The target was the RNA-binding protein KhpA from an unclassified Candidatus Dependentiae bacterium, possibly just one domain of it: MIKDLVEYTIKKIVEEPEKVSVIETQEGKRIVLEVRVASVDVGKVIGKEGRTIKALRNMVSALSEKDSEFLLDVVEAK

The starting binder was a nanobody of 122 residues: QVQLAESGGGLVQAGGSLRLSCAASGRDSIPLAMGWFRQAPGKERDFVAGIRVISGRTYYADSVKGRFTITRDNYKNTLYLQMDSLKPEDTAVYYCKGKYYDTNPKRVYDVWGQGTLVTVSS

Modelled complex:
Amino acid sequence: MIKDLVEYTIKKIVEEPEKVSVIETQEGKRIVLEVRVASVDVGKVIGKEGRTIKALRNMVSALSEKDSEFLLDVVEAK
Amino acid sequence: QVQLAESGGGLVQAGGSLRLSCAASGRDSIPLAMGWFRQAPGKERDFVAGIRVISGRTYYADSVKGRFTITRDNYKNTLYLQMDSLKPEDTAVYYCKGKYYDTNPKRVYDVWGQGTLVTVSS
């Protein structure tokens, strides 16, 4: 699943992998992947000038089915 | 730390429209989420509308769905609330809220504006 690949990838780049989760929610024709990470790791998911989150979005887009729309969010885990 | 300043409040007749603005200034911080809240006299501060900046997802309280529209201009660092079909029960002080990420120190934090009064007369 795309969700699992995103979660695996994020866990490899963060300081607190045990706090990483990816929540998938269907919103009409859109699928939202909510990436939850520790506060200290929010910047690692976004990356300098947004480069990391853009790369994740591109990977998800390349793996998604035709006519599927995926959205990525980054939030602080509690 | 980021500072938020609301503008655009005022007196308007029921059925009318207003557009609220919230300008962000200060240090460069990464916006994660922004929203509007309101507080009527004698009541608690209630959620009105929000936007997740990275995804662009928007959220609305049931009482304003179809009447209010939240948008954000990334270039100007300005949040907007277009309020149409206004009702007397929309009378309140409207507050802008932002959730930001900094790198030094690495943290997520919330910022509130000072509020702008909207009065809707019947």

Residues are numbered sequentially along each chain, without an antibody numbering scheme. Every structure and every change in binding described here came from computation, not measurement.

The site on the target combined helical residues, including Ser39 through Lys44 and Ile46, with strand residues, including Glu27, Val32 and Leu71 through Glu76, and a loop bearing Glu15. At the start, the binder's CDR1 rested Ile30 and Leu32 against the helical part. CDR2 faced mainly the strands, while CDR3 reached the helical stretch, Glu15 and Glu76. Each step mutated the best design so far, the baseline, and was compared with it.

## Step 1: Lys106

Lys106Val, in CDR3, gave a poorer predicted binder. The lysine had formed a salt bridge with the target's Glu15, whereas valine only grazed the target's Ser39 and Val40. A short, uncharged side chain could not replace that pairing, which probably explains the loss. The starting design remained the baseline.

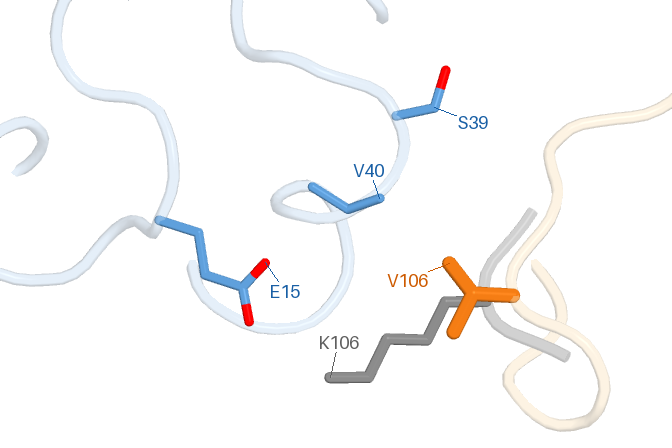
Lys106Val beside target Glu15, Ser39 and Val40, with the old side chain in gray, the new one in orange and target residues in blue. Only one of the repeated predictions is pictured each time, with dashes for its possible hydrogen bonds; only those that persist from model to model count as bonds in the text.

## Step 2: Ser55

Ser55Ile, in CDR2, ranked better and became the baseline. Serine had hydrogen-bonded to the target's Asp73; isoleucine instead lay against the target's Leu71 and Asp73. Nearby, binder Arg52 switched its salt bridge from target Glu34 to Asp73, and binder Ile54 shifted from target Ile46 to Ile53. Covering the nonpolar Leu71 plausibly helped, although these rearrangements may also have contributed.

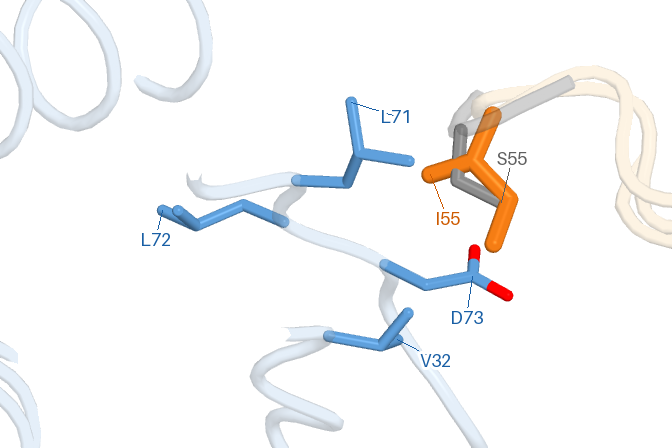
Ser55Ile with target Val32, Leu71, Leu72 and Asp73.

## Step 3: Ser29 and Ile55

Ser29Phe with Ile55Leu ranked about level with the baseline, so neither was kept at this point. Position 29, in CDR1, had no stable contact with either side chain. Leucine extended the contacts of position 55 to the target's Val32. Binder Ile54 gained a backbone hydrogen bond to the target's Arg57 but left Ile53, and binder Arg52 lost a hydrogen bond to the target's Val74 backbone. Gains and losses seem to have cancelled.

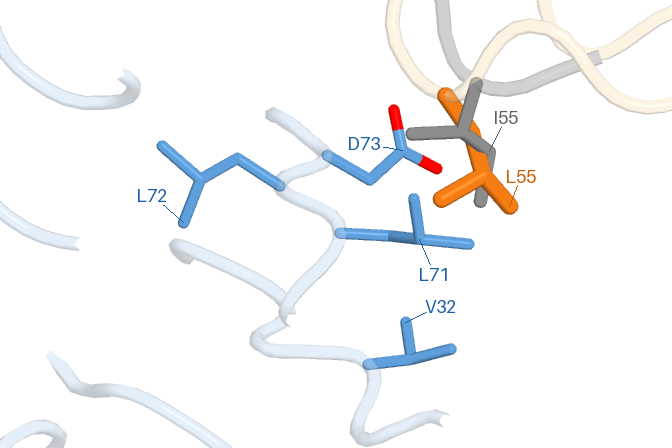
Ile55Leu with target Val32, Leu71, Leu72 and Asp73.

## Step 4: Ser29, Ile55 and Lys106

Ser29Phe, Ile55Leu and Lys106Arg together made a better predicted binder, and all three entered the baseline. The first two had just proved neutral as a pair, which points to the arginine. Like lysine, it paired with the target's Glu15 and lay against Val40, despite the nearby positive charge of target Lys44. It also added a hydrogen bond to the Val40 backbone. Arginine's broad guanidinium group can serve several partners at once, a likely advantage here.

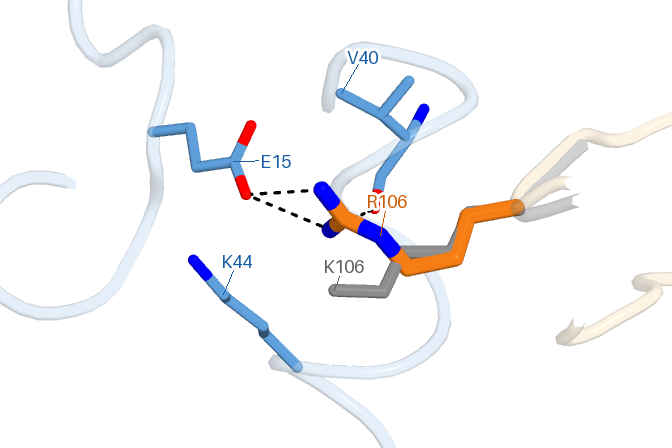
Lys106Arg with target Glu15, Val40 and Lys44.

## Step 5: Arg52 and Arg107

Arg52Phe with Arg107Asp ranked far worse and was discarded. Binder Arg52 had held the salt bridge to the target's Asp73, while Arg107, in CDR3, had only brushed target Ser39. The variant could not be placed reliably on the target, so its contacts are unknown. Losing the salt bridge is a reasonable suspect, but the charge reversal at 107 cannot be excluded.

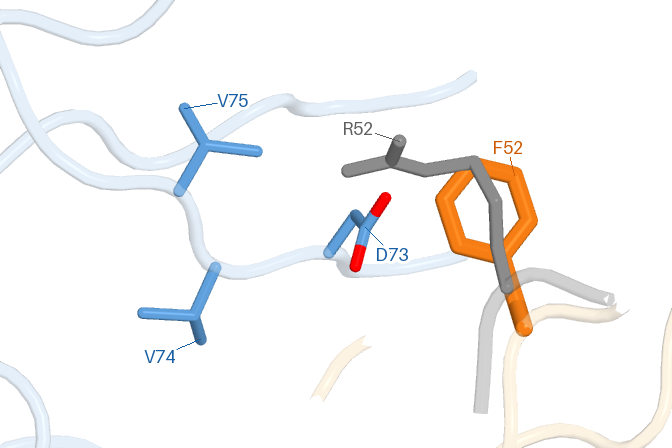
Arg52Phe, with the variant laid onto the earlier design's pose, near target Asp73, Val74 and Val75.

## Step 6: Val108

With Val108Pro, in CDR3, the design was expected to be a much weaker binder, and the baseline stood. Valine had made a backbone hydrogen bond to the target's Ser39 and nestled against Ser39, Val42 and Glu76. Proline kept only Glu76, and binder Arg106 no longer rested against target Val40. Proline lacks an amide hydrogen and restricts the backbone, so it may have disturbed the loop's fit.

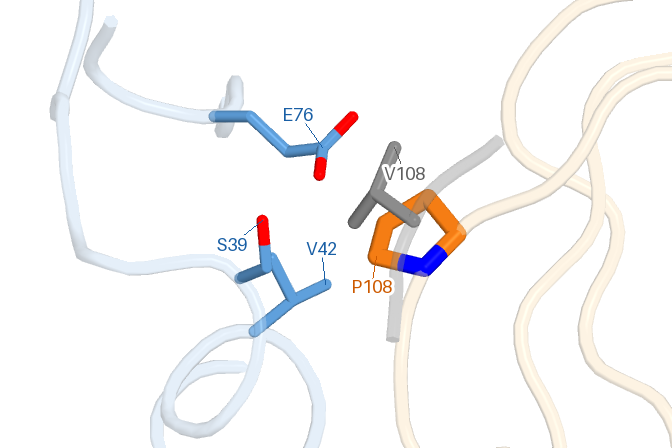
Val108Pro with target Ser39, Val42 and Glu76.

## Step 7: Leu55 and Arg107

Leu55Arg with Arg107Asn was a far poorer predicted binder and was dropped. Leucine had covered the target's Val32, Leu71 and Asp73, while binder Arg107 had been peripheral. No trustworthy arrangement of the complex emerged. A charged group may have suited the largely nonpolar patch under position 55 badly, though the two mutations were not separated.

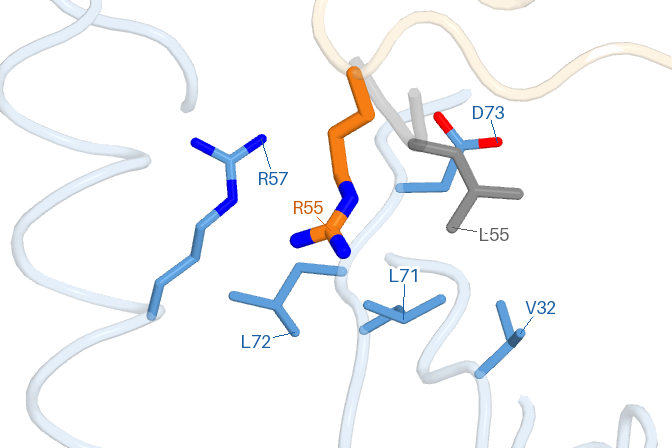
Leu55Arg, with the variant laid onto the earlier design's pose, near target Val32, Arg57, Leu71, Leu72 and Asp73.

## Step 8: Met34 and Pro105

Met34Leu, in CDR1, with Pro105Ala, in CDR3, ranked better, and both joined the baseline. Neither position touched the target consistently, before or after. The visible change was that binder Ile30 settled against the target's Ile46. An indirect effect on loop shape is possible, but the contacts do not establish the cause or which mutation mattered.

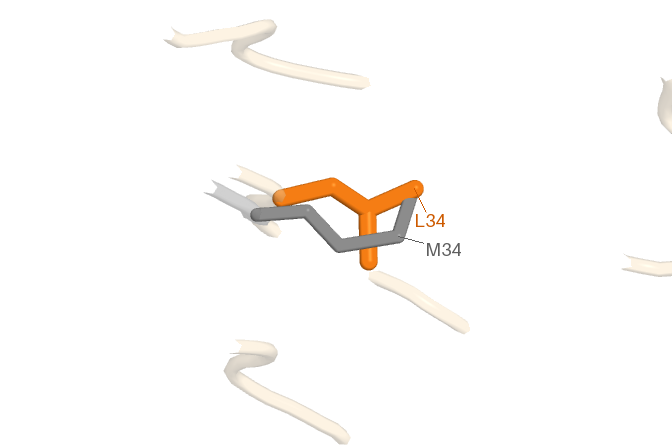
Met34Leu, with no target residue close enough to be drawn.

## Step 9: Arg57 and Tyr101

Arg57Lys with Tyr101Ser ranked much worse, leaving the baseline unchanged. In CDR2, lysine preserved the salt bridge to the target's Glu27 but lost contact with Leu71. In CDR3, tyrosine had lain over the target's Val42 and Gly43 and hydrogen-bonded to the Val40 backbone; serine managed only a hydrogen bond to the Gly43 backbone. Binder Arg106 and Val108 also lost their hydrogen bonds to target Val40 and Ser39. The ring may have supported its neighbours, although either mutation could have contributed to the decline.

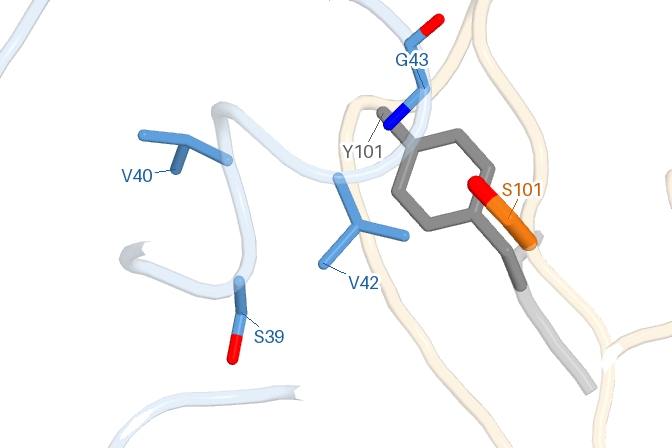
Tyr101Ser with target Ser39, Val40, Val42 and Gly43.

## Step 10: Ile54, Arg57 and Tyr59

Ile54Phe, Arg57Phe and Tyr59Phe, all in CDR2, yielded a poorer predicted binder and were not retained. Phe54 still met the target's Ile46 and reached Ile53 and Val74, but gave up the Asp73 contact and the backbone hydrogen bond to target Arg57. Phe57 lay against the target's Arg30, Val32 and Leu71, without the salt bridge to Glu27. Position 59 stayed out of steady contact. The added nonpolar surface apparently did not repay the lost polar interactions.

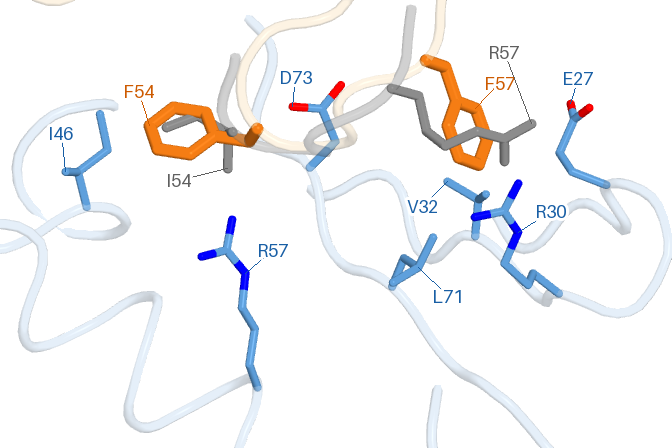
Ile54Phe and Arg57Phe with target Glu27, Arg30, Val32, Ile46, Arg57, Leu71 and Asp73.

## Step 11: Tyr101 and Arg106

After Tyr101Trp and Arg106Met, the design was expected to be a far weaker binder, and it was set aside. Tryptophan still covered the target's Val42 and Gly43, with its hydrogen bond going to the backbone of Ser39 instead of Val40. Methionine touched target Val40 but lost both the hydrogen bond there and the Glu15 salt bridge. That fits a need for charge at 106, without clearing the tryptophan.

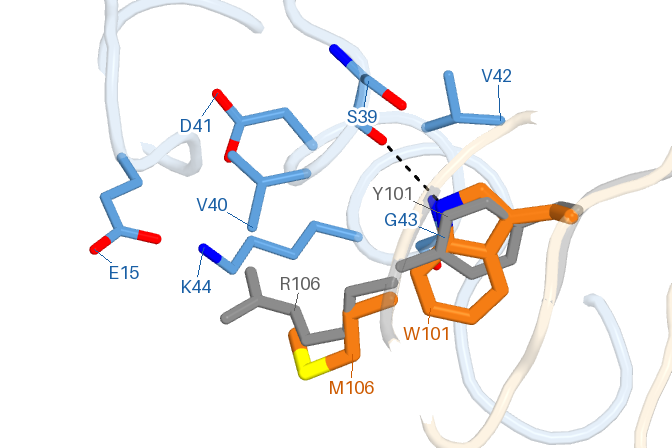
Tyr101Trp and Arg106Met with target Glu15 and Ser39 through Lys44.

## Step 12: Tyr101 and Arg106

Tyr101Asn with Arg106Ser ranked far below the baseline, which stayed in place. Asparagine retained only the contact with the target's Val42, and serine scarcely reached Ser39 and Val40, leaving Glu15 without its binder partner. Binder Leu32 and Val108 also came away from target Val42 and Glu76, respectively. These small polar side chains probably lacked the reach to fill this part of the interface.

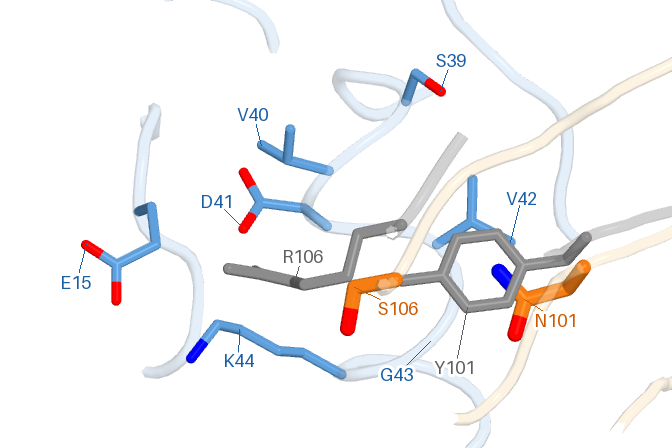
Tyr101Asn and Arg106Ser with target Glu15 and Ser39 through Lys44.

## Step 13: Ile54

Ile54Lys made a much poorer predicted binder and was not kept. Isoleucine had sat against the target's Ile46 and Asp73, with a backbone hydrogen bond to target Arg57. With lysine, the binder's placement became uncertain. A positive charge among nonpolar residues and near a target arginine was plausibly unfavorable, even with Asp73 close by.

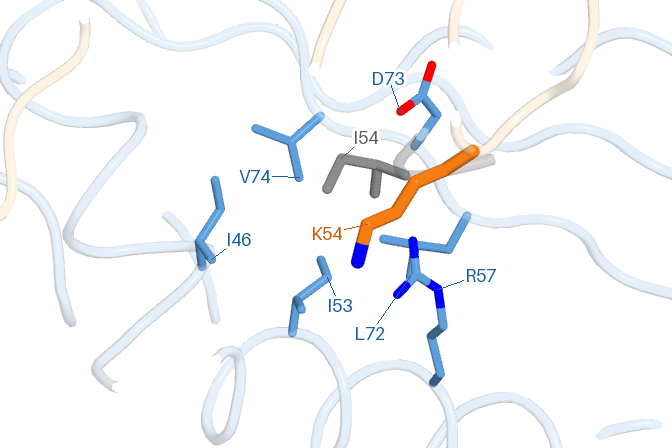
Ile54Lys with target Ile46, Ile53, Arg57, Leu72, Asp73 and Val74.

## Step 14: Ile54, Leu55 and Arg106

The combination of Ile54Phe, Leu55Ser and Arg106Lys ranked far worse, so the baseline held. Phe54 touched the target's Ile46 and Ile53 but again lacked the backbone hydrogen bond. Ser55 hydrogen-bonded to target Asp73 and kept Leu71, but lost Val32. The Asp73 salt bridge passed from binder Arg52 to binder Arg57. Lys106 only skimmed the target's Ser39 and Val40, so a positive charge alone did not guarantee pairing with Glu15. No single mutation can be blamed.

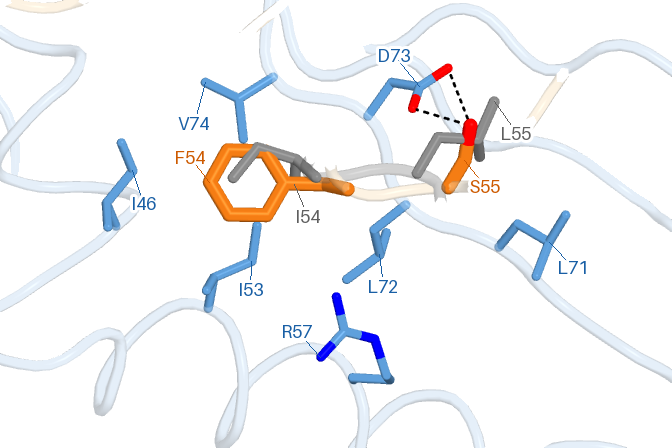
Ile54Phe and Leu55Ser with target Ile46, Ile53, Arg57 and Leu71 through Val74.

## Step 15: Arg52

Arg52Gly was expected to be a much weaker binder and was rejected. Removing the side chain abolished its salt bridge to the target's Asp73. Binder Leu55 and Arg106 also slipped off target Val32 and Val40, although binder Ile54 picked up Val74. This lone mutation suggests that the arginine helped anchor the binder, though glycine's flexibility may have added to the cost.

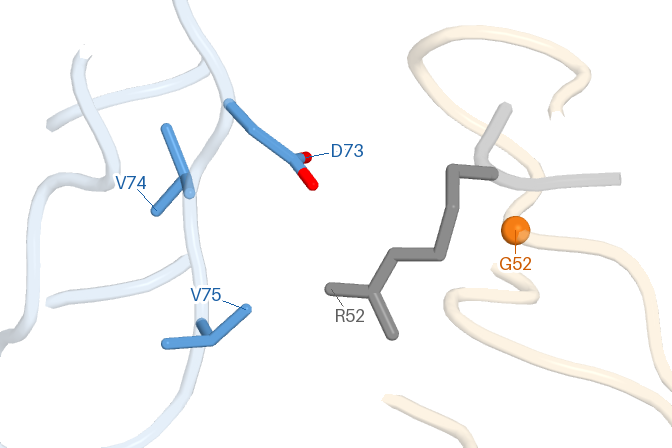
Arg52Gly with target Asp73, Val74 and Val75.

## Step 16: Ile54

Ile54Pro ranked far worse, and the baseline kept its isoleucine. The backbone hydrogen bond to the target's Arg57 survived, but the side-chain contacts with Ile46 and Asp73 did not. The hydrogen bond was evidently not enough by itself; proline probably filled the space too poorly or strained the loop.

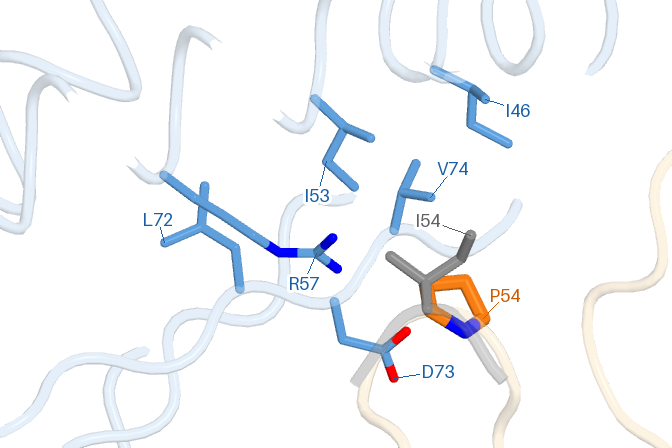
Ile54Pro with target Ile46, Ile53, Arg57, Leu72, Asp73 and Val74.

## Step 17: Arg52, Tyr101 and Arg107

Arg52Lys, Tyr101Val and Arg107Leu produced a far poorer predicted binder and were not adopted. They replaced the partner of the target's Asp73, the ring over its Val42 and Gly43, and a marginal contact with its Ser39. The complex had no dependable predicted geometry, so whether lysine alone could stand in for Arg52 remained open.

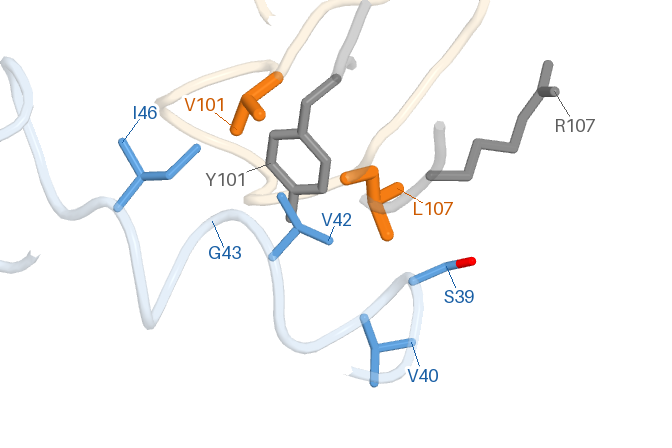
Tyr101Val and Arg107Leu with target Ser39, Val40, Val42, Gly43 and Ile46.

## The resulting design

The best design came from step 8 and carried Ser29Phe, Met34Leu, Ser55Leu, Pro105Ala and Lys106Arg. It ranked far better than the start, and its interface was predicted with confidence.

Its sequence was: QVQLAESGGGLVQAGGSLRLSCAASGRDFIPLALGWFRQAPGKERDFVAGIRVILGRTYYADSVKGRFTITRDNYKNTLYLQMDSLKPEDTAVYYCKGKYYDTNARRVYDVWGQGTLVTVSS

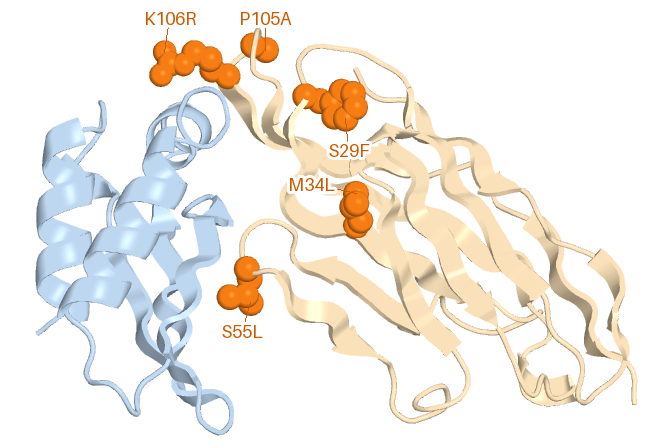
The whole final complex, with the target in pale blue, the binder in pale orange and the side chains that differ from the start as orange spheres.

Along the target's strands, the predictions favored charged partners flanking nonpolar contacts. Binder Arg52 paired with target Asp73, and binder Arg57 with Glu27. Between them, isoleucine at 54 met the target's Ile46, while leucine or isoleucine at 55 covered its Leu71.

On the helical side, they favored arginine at binder position 106, reaching both the target's Glu15 and its Val40 backbone. Binder Tyr101 supplied a ring over target Val42 and Gly43, and Val108 a backbone hydrogen bond to target Ser39. Binder Ile30 and Leu32 added nonpolar contacts with target Ile46 and Val42, but were never varied.

The clearest things to avoid, from single mutations, were glycine at binder position 52, lysine or proline at 54, valine at 106 and proline at 108. Small side chains at 101, arginine at 55, phenylalanine at 54 and replacements for the arginines at 57 or 107 appeared only in combinations that ranked worse, so the predictions argued against them less firmly.